Engineer: What surface does this 81-residue minibinder cover on its target, a PqqD family protein from Anaerovibrio?

The target sequence is MLKPKNIFDLAYARNPAISWRQDEEGLVELTVENKGFFNRLVQKVFNRPAISYIKLDAIGSLVWLQLGQKDDVLSISEAVKEKFGQEAEPLLQRLGQFFNIMEQHQLIIRK

The starting binder is NNNNGDHKPMYVSYSEEAIKALKALLSLLENGEFPQKLVPEYKKMTESKISFLEYTHPLPSYDEALELFKAMLKELEKAEQ

This is the structural model for those sequences.
Amino acid sequence: MLKPKNIFDLAYARNPAISWRQDEEGLVELTVENKGFFNRLVQKVFNRPAISYIKLDAIGSLVWLQLGQKDDVLSISEAVKEKFGQEAEPLLQRLGQFFNIMEQHQLIIRK
Amino acid sequence: NNNNGDHKPMYVSYSEEAIKALKALLSLLENGEFPQKLVPEYKKMTESKISFLEYTHPLPSYDEALELFKAMLKELEKAEQ
């Protein structure tokens, strides 16, 4: 069994169960209901769903938008570096953490 | 222009209904009405939500949710014992 040697060998897709929009500034906001947590025991108390809103910063928003067009982390990292340059550094560490957290919390799915 | 690696790419907020759900879950734990068989699962989920918030930028709405998650975790730890 082989493990990836670095994040740039991996590919991801958005979790299609996650709703999202762009705000007026172009930043991505994800809408997450987490029904297995909020609504399992107390659902009858509320007329509207319990929601977590996750707003991504400019770099995170670019990553999310790129996932609509491509799935490989290397190509997405190239788009991030092209647009943000030194602002995105240290690129490997920051993107690696971002992809890992999104996968851990089921916002994206490993292919 | 980035001098360290602590940039956090996310901001989290919770709907009024999410805060009410957290308060209701905490009340069930405090009153001894929380199903015992769900305690280990909810402990793990609550730990995960606290860890996620530590990765995000704090805002006033986060402070209330974080306090509720931490209170829930303490009660879940008591119930687990």
């Amino acid at each position: 069994m082989l493990k990836p040697k670095n994040i740039f060998d991996l590919a991801y897709a958005r979790n299609p169960a996650i709703s999202w929009r762009q705000d007026e500034e172009g930043l991505v906001e994800l809408t997450v209901e987490n029904k297995g947590f909020f609504n399992r025991l107390v659902q009858k108390v509320f007329n509207r769903p319990a929601i977590s809103y996750i707003k991504l910063d400019a770099i995170g928003s670019l990553v999310w938008l790129q996932l609509g067009q491509k799935d490989d982390v290397l190509s997405i990292s190239e788009a991030v570096k092209e647009k943000f340059g030194q602002e995105a550094e240290p690129l490997l560490q920051r993107l690696g953490q971002f992809f890992n957290i999104m996968e851990q919390h089921q916002l994206i799915i490993r292919k | 222009n980035n001098n360290n690696g602590d940039h956090k790419p996310m901001y989290v907020s919770y709907s009024e209904e999410a805060i009410k759900a957290l308060k209701a879950l905490l009340s069930l734990l405090e009153n001894g009405e929380f199903p015992q068989k769900l305690v280990p699962e909810y402990k793990k989920m609550t730990e995960s939500k606290i860890s996620f918030l530590e990765y995000t930028h704090p805002l006033p709405s986060y402070d209330e949710a974080l306090e509720l998650f931490k209170a829930m975790l303490k009660e879940l730890e008591k119930a687990e014992q």

Analyst: It pairs with the target strand from I51 to L56 and covers nonpolar patches on either side, one around F37, F38 and V42, the other around F98 and I101. Every structure and effect on binding here comes from computation, not experiment. Each mutant is compared with the parent sequence, the best design so far.

Engineer: How do the binder replacements L25F, M45F, K49I and Y55E rate together?

Analyst: Very harmful to predicted binding. In the parent sequence, L25, M45 and K49 surround target F37, K49 hydrogen-bonds to target N34, and Y55 lies against target Q97 and I101. Two new rings may crowd F37, but the mutant cannot be placed reliably, so the cause is uncertain.

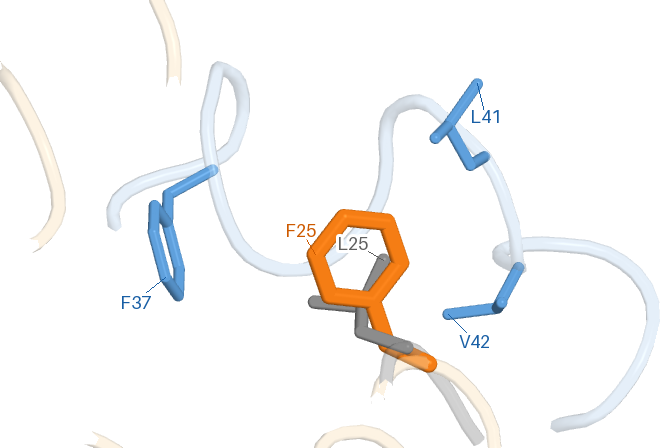
L25F overlaid on the parent's pose near target F37, L41 and V42, with the old side chain gray, the new orange and target residues blue. Only one of the repeated predictions is pictured each time, with dashes for its possible hydrogen bonds; the text follows the consensus of the predictions, so the two can differ.

Engineer: Does K8F tighten or loosen the modelled complex?

Analyst: It tightens it, and joins the parent sequence. The lysine in this binder loop only grazes target D57, whereas phenylalanine nestles among I59, G60, R94, L95 and F98. Burying a ring in that largely nonpolar pocket probably explains the gain.

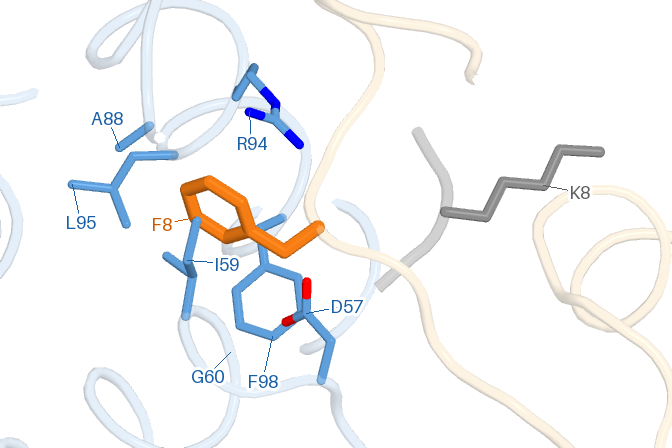
K8F near target D57, I59, R94, L95 and F98, with the old binder overlaid on the new pose.

Engineer: Briefly, what is the expected effect of Y11E, L25M, L28F and F69Y?

Analyst: They are expected to diminish binding greatly. Binder position 11 keeps its backbone hydrogen bond to target K55 but loses its packing there. In the first helix, position 25 trades target L41 and V42 for F38, and 28 moves from L41 to V42. Position 69 still meets target F37. Poorer cover of K55 and L41 may contribute.

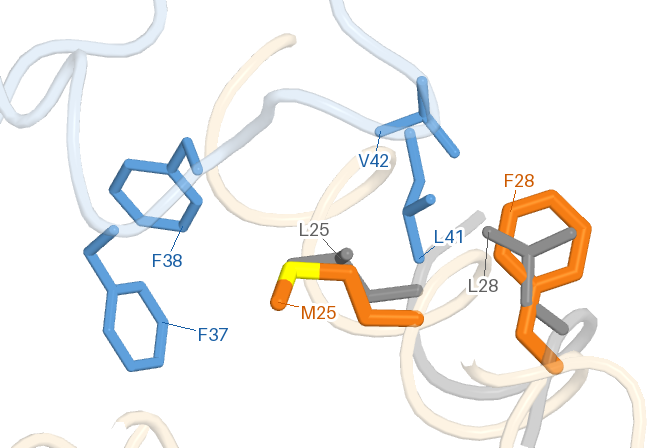
L25M and L28F beside target F37, F38, L41 and V42.

Engineer: Does M10I weaken binding?

Analyst: Yes, it is predicted to. From the binder's strand, methionine reaches target I54, L56, F98 and I101, while isoleucine keeps only L56 and F98. The shorter, branched chain seems unable to span the gap between the target's strand and helix.

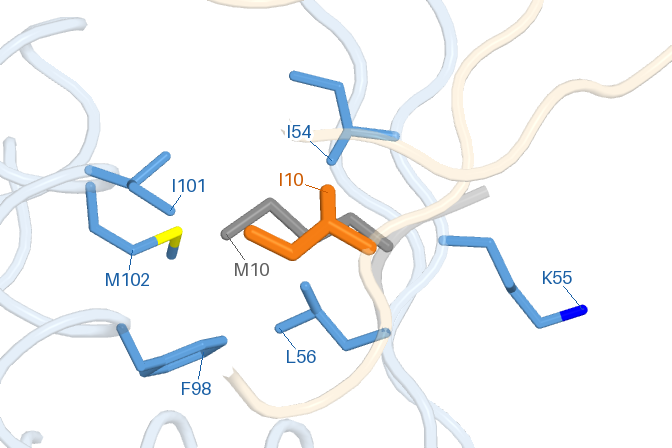
M10I among target I54, L56, F98 and I101.

Engineer: How does F8D rate as a replacement?

Analyst: Very harmful, the model predicts. Aspartate gives up all the ring's pocket contacts and merely brushes target D57, while binder H7 leaves target Q97 and I101. A charge is costly to bury, and D57 may also repel it.

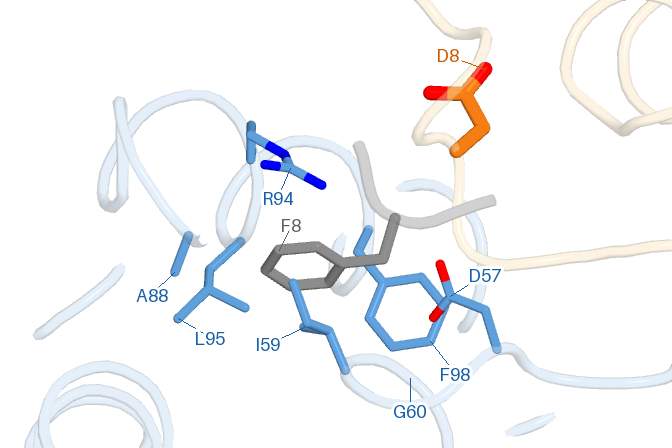
F8D near target D57, I59, R94, L95 and F98.

Engineer: Do F8D, E17I, L38F and F52K tighten or loosen the complex?

Analyst: They loosen the modelled complex severely. They remove the pocket ring and binder F52, which covers target I54, I101 and H105, and alter side chains facing target F46, R48 and L41. No dependable arrangement emerges. F8D is very damaging alone, so the others cannot be judged.

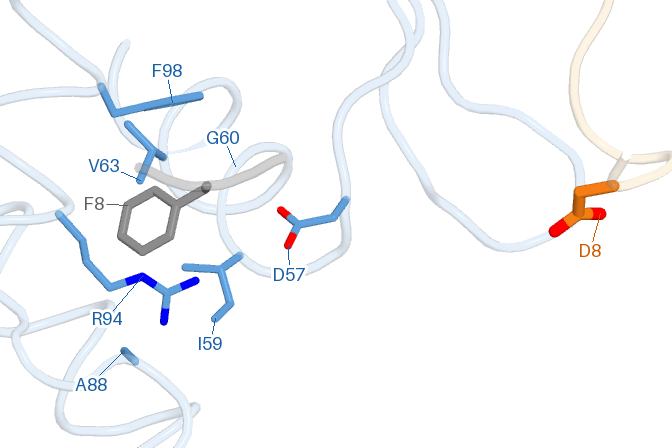
F8D overlaid on the parent's pose near target D57, I59, R94 and F98.

Engineer: What should I expect from S13Y?

Analyst: Weaker predicted binding. This binder strand position keeps its backbone bond to target Y53, and tyrosine adds packing against Y53 and a hydrogen bond to target E29. Those gains leave the decline unexplained.

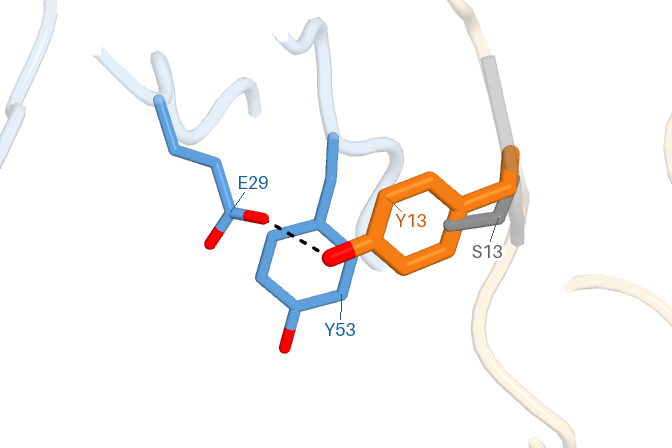
S13Y beside target E29 and Y53.

Engineer: Do K20E, A21N, F52R and F69R weaken binding?

Analyst: Yes, greatly, in the prediction. Binder positions 20 and 69 let go of target F46 and F37, and 21 shifts from F38 to V42. Arginine at 52 hydrogen-bonds to target H105 but abandons I54 and I101. Binder P9 also loses its backbone bond to target D57. Polar groups probably suit these greasy patches poorly, though no single replacement can be blamed.

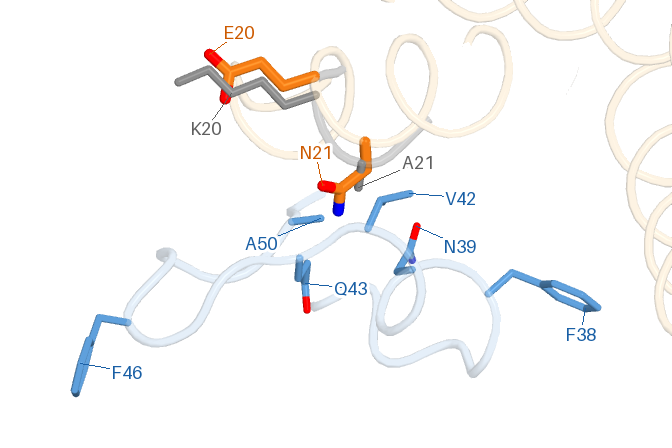
A21N and K20E near target F38, V42 and F46.

Engineer: How would you rate F8L, E17D, L38F and Y42F?

Analyst: Very harmful to modelled binding. Leucine at 8 lies against target Q97, F98 and I101, leaving most of the pocket. Binder D17 forms a salt bridge with target R48, position 38 moves from target L41 to F37, and 42 loses its hydrogen bond to F37's backbone. The pocket and hydrogen bond losses plausibly outweigh the salt bridge.

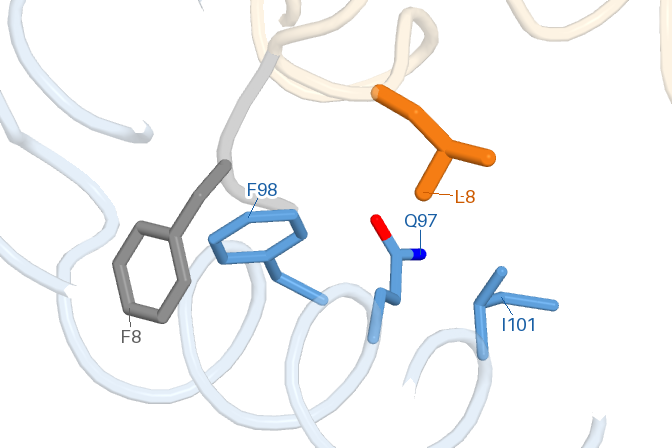
F8L near target Q97, F98 and I101, with the old binder overlaid on the new pose.

Engineer: Is the modelled complex tighter or looser with A24F?

Analyst: Looser. Alanine in the binder's first helix sits against target V42. The ring reaches V45 and F46 instead, and binder K20 loses F46, so the added bulk may displace useful packing.

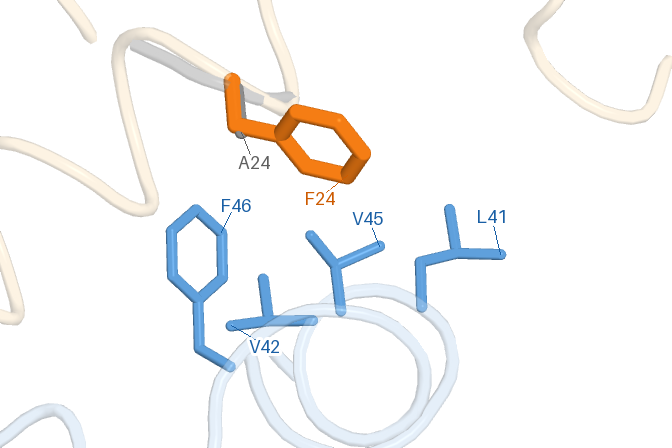
A24F beside target L41, V42, V45 and F46.

Engineer: What is the expected effect of L22E, F34L, E41D and S48T?

Analyst: Binding is expected to fall sharply. Binder position 22 loses target F37 and F38, 34 scarcely reaches target L41, and 41 exchanges its salt bridge to target R40 for contact with F38. Position 48 stays marginal. Putting a charge beside two aromatic rings is one plausible cause.

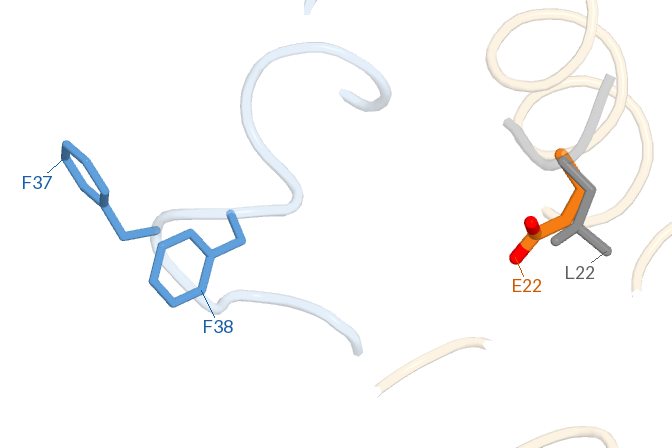
L22E beside target F37 and F38.

Engineer: Do Y14F, A21M, Y55V and F69Y weaken binding?

Analyst: No, they are predicted to strengthen it, and all four enter the parent sequence. Alanine at 21 touches only target F38, while methionine also reaches V42, Q43, F46 and A50. Binder positions 14, 55 and 69 keep their respective partners, S52, I101 and F37. The flexible methionine may fill a hollow, but this mutant cannot apportion credit.

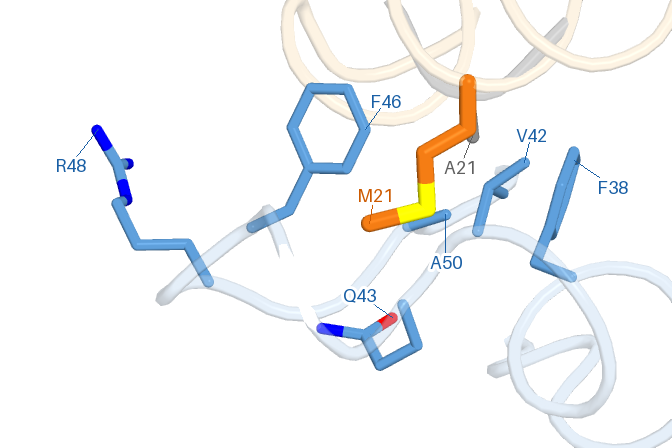
A21M among target F38, V42, Q43, F46 and A50.

Engineer: How do V12L, S15L, A18F and Y42F rate?

Analyst: Very harmful, by prediction. In the parent sequence, V12 hardly meets the target, S15 hydrogen-bonds to target I51, A18 sits against A50, and Y42 bonds to the backbone of G36 and F37. Crowding and lost hydroxyls could both matter, but there is no trustworthy structure to check.

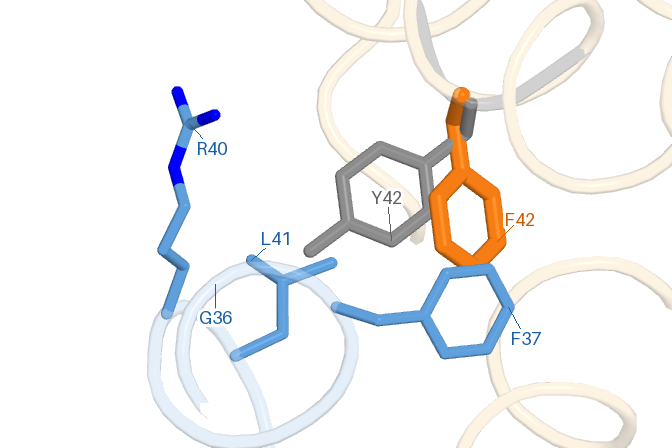
Y42F overlaid on the parent's pose near target G36, F37, R40 and L41.

Engineer: Does F8Y tighten or loosen the complex?

Analyst: Neither; modelled binding is about the same, so F8 stays. Tyrosine occupies much the same pocket and adds a hydrogen bond to the backbone of target A88. That bond may only repay the cost of taking the hydroxyl out of water.

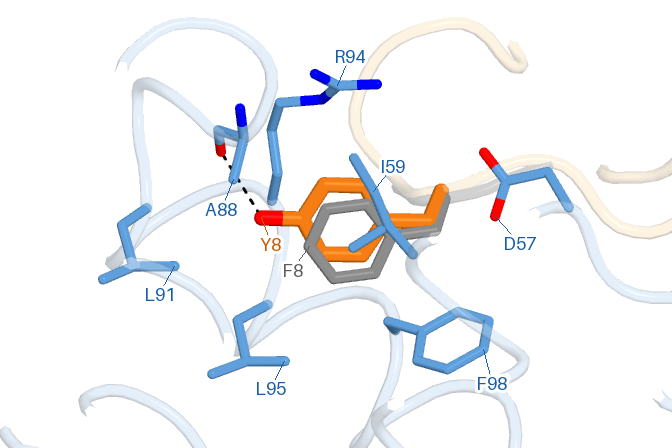
F8Y among target I59, A88, R94, L95 and F98.

Engineer: In short, what should Y42I do?

Analyst: It is expected to diminish binding. Isoleucine in the binder's second helix touches target F37 and F38 but cannot make tyrosine's hydrogen bonds to the G36 and F37 backbone. Binder M21, L22 and L25 also lose some packing, suggesting that tyrosine helps seat the whole patch.

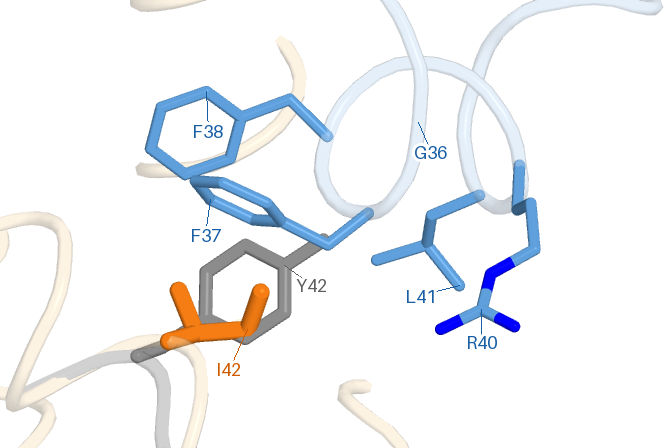
Y42I beside target G36, F37 and F38.

Engineer: Do F8K, S15E, M21S and A24N weaken binding?

Analyst: Yes, the predicted loss is large. They remove the pocket ring, the serine bonded to target I51, and nonpolar cover for target V42 and F46. Lost hydrophobic burial is a reasonable guess, although the model finds no convincing placement for this mutant.

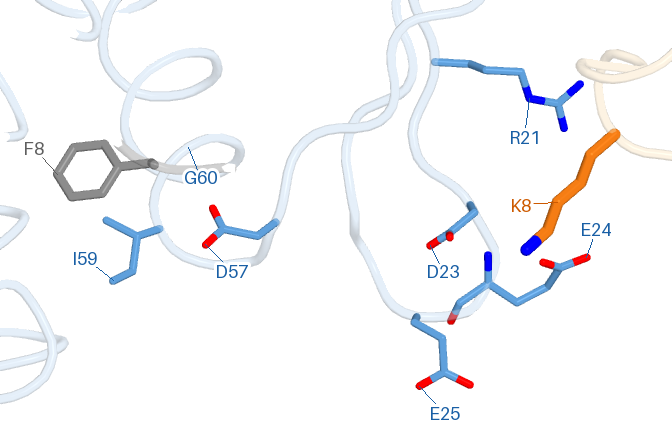
F8K overlaid on the parent's pose, with target R21, D23, E24, E25, D57, I59 and G60.

Engineer: How does the reversal V55Y rate?

Analyst: Harmful to predicted binding, so valine stays. Both side chains meet target I101, though the mutant loses the salt bridge from binder E41 to target R40 elsewhere. Local contacts offer no explanation, but the result suggests valine contributes to the earlier combined gain.

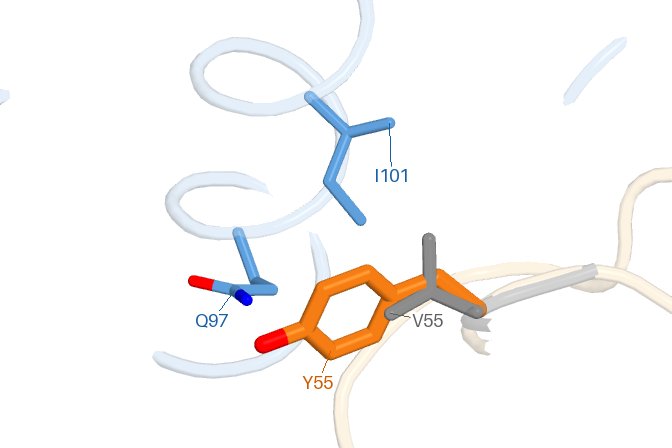
V55Y beside target Q97 and I101.

Engineer: Which design is best overall?

Analyst: The one carrying K8F, Y14F, A21M, Y55V and F69Y. It is predicted to bind far better than the start, with a confidently modelled interface.

Its sequence is NNNNGDHFPMYVSFSEEAIKMLKALLSLLENGEFPQKLVPEYKKMTESKISFLEVTHPLPSYDEALELYKAMLKELEKAEQ

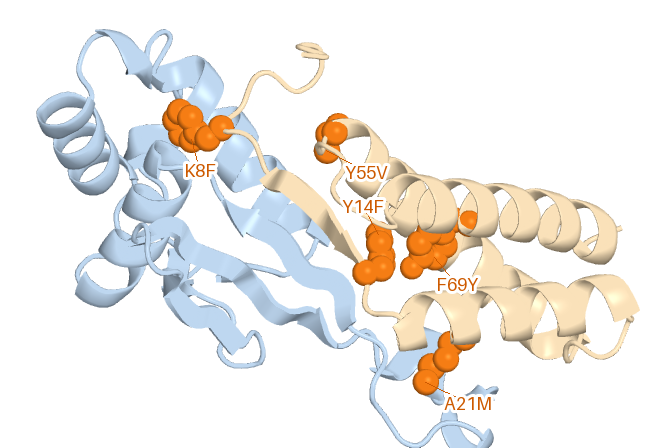
The final complex, with the target pale blue, the binder pale orange and side chains that differ from the start as orange spheres.

Engineer: What does this target want from a binder?

Analyst: The predictions favor backbone pairing from binder positions 9 to 15 along the target's strand, with nonpolar packing on both sides. On one side, they favor an aromatic ring at 8 in the pocket by target L95 and F98, methionine over isoleucine at 10, and valine over tyrosine at 55. On the other, they favor tyrosine at 42, bonded to the target backbone, and alanine over phenylalanine at 24. Binder M21, L22, L25 and F52 supply further hydrophobic cover, though their support comes only from combined replacements.

They disfavor aspartate at 8 and, less directly, other charges against the nonpolar patches. Extra contacts alone are not enough: large rings at 13 and 24 reach more of the target yet lower predicted binding.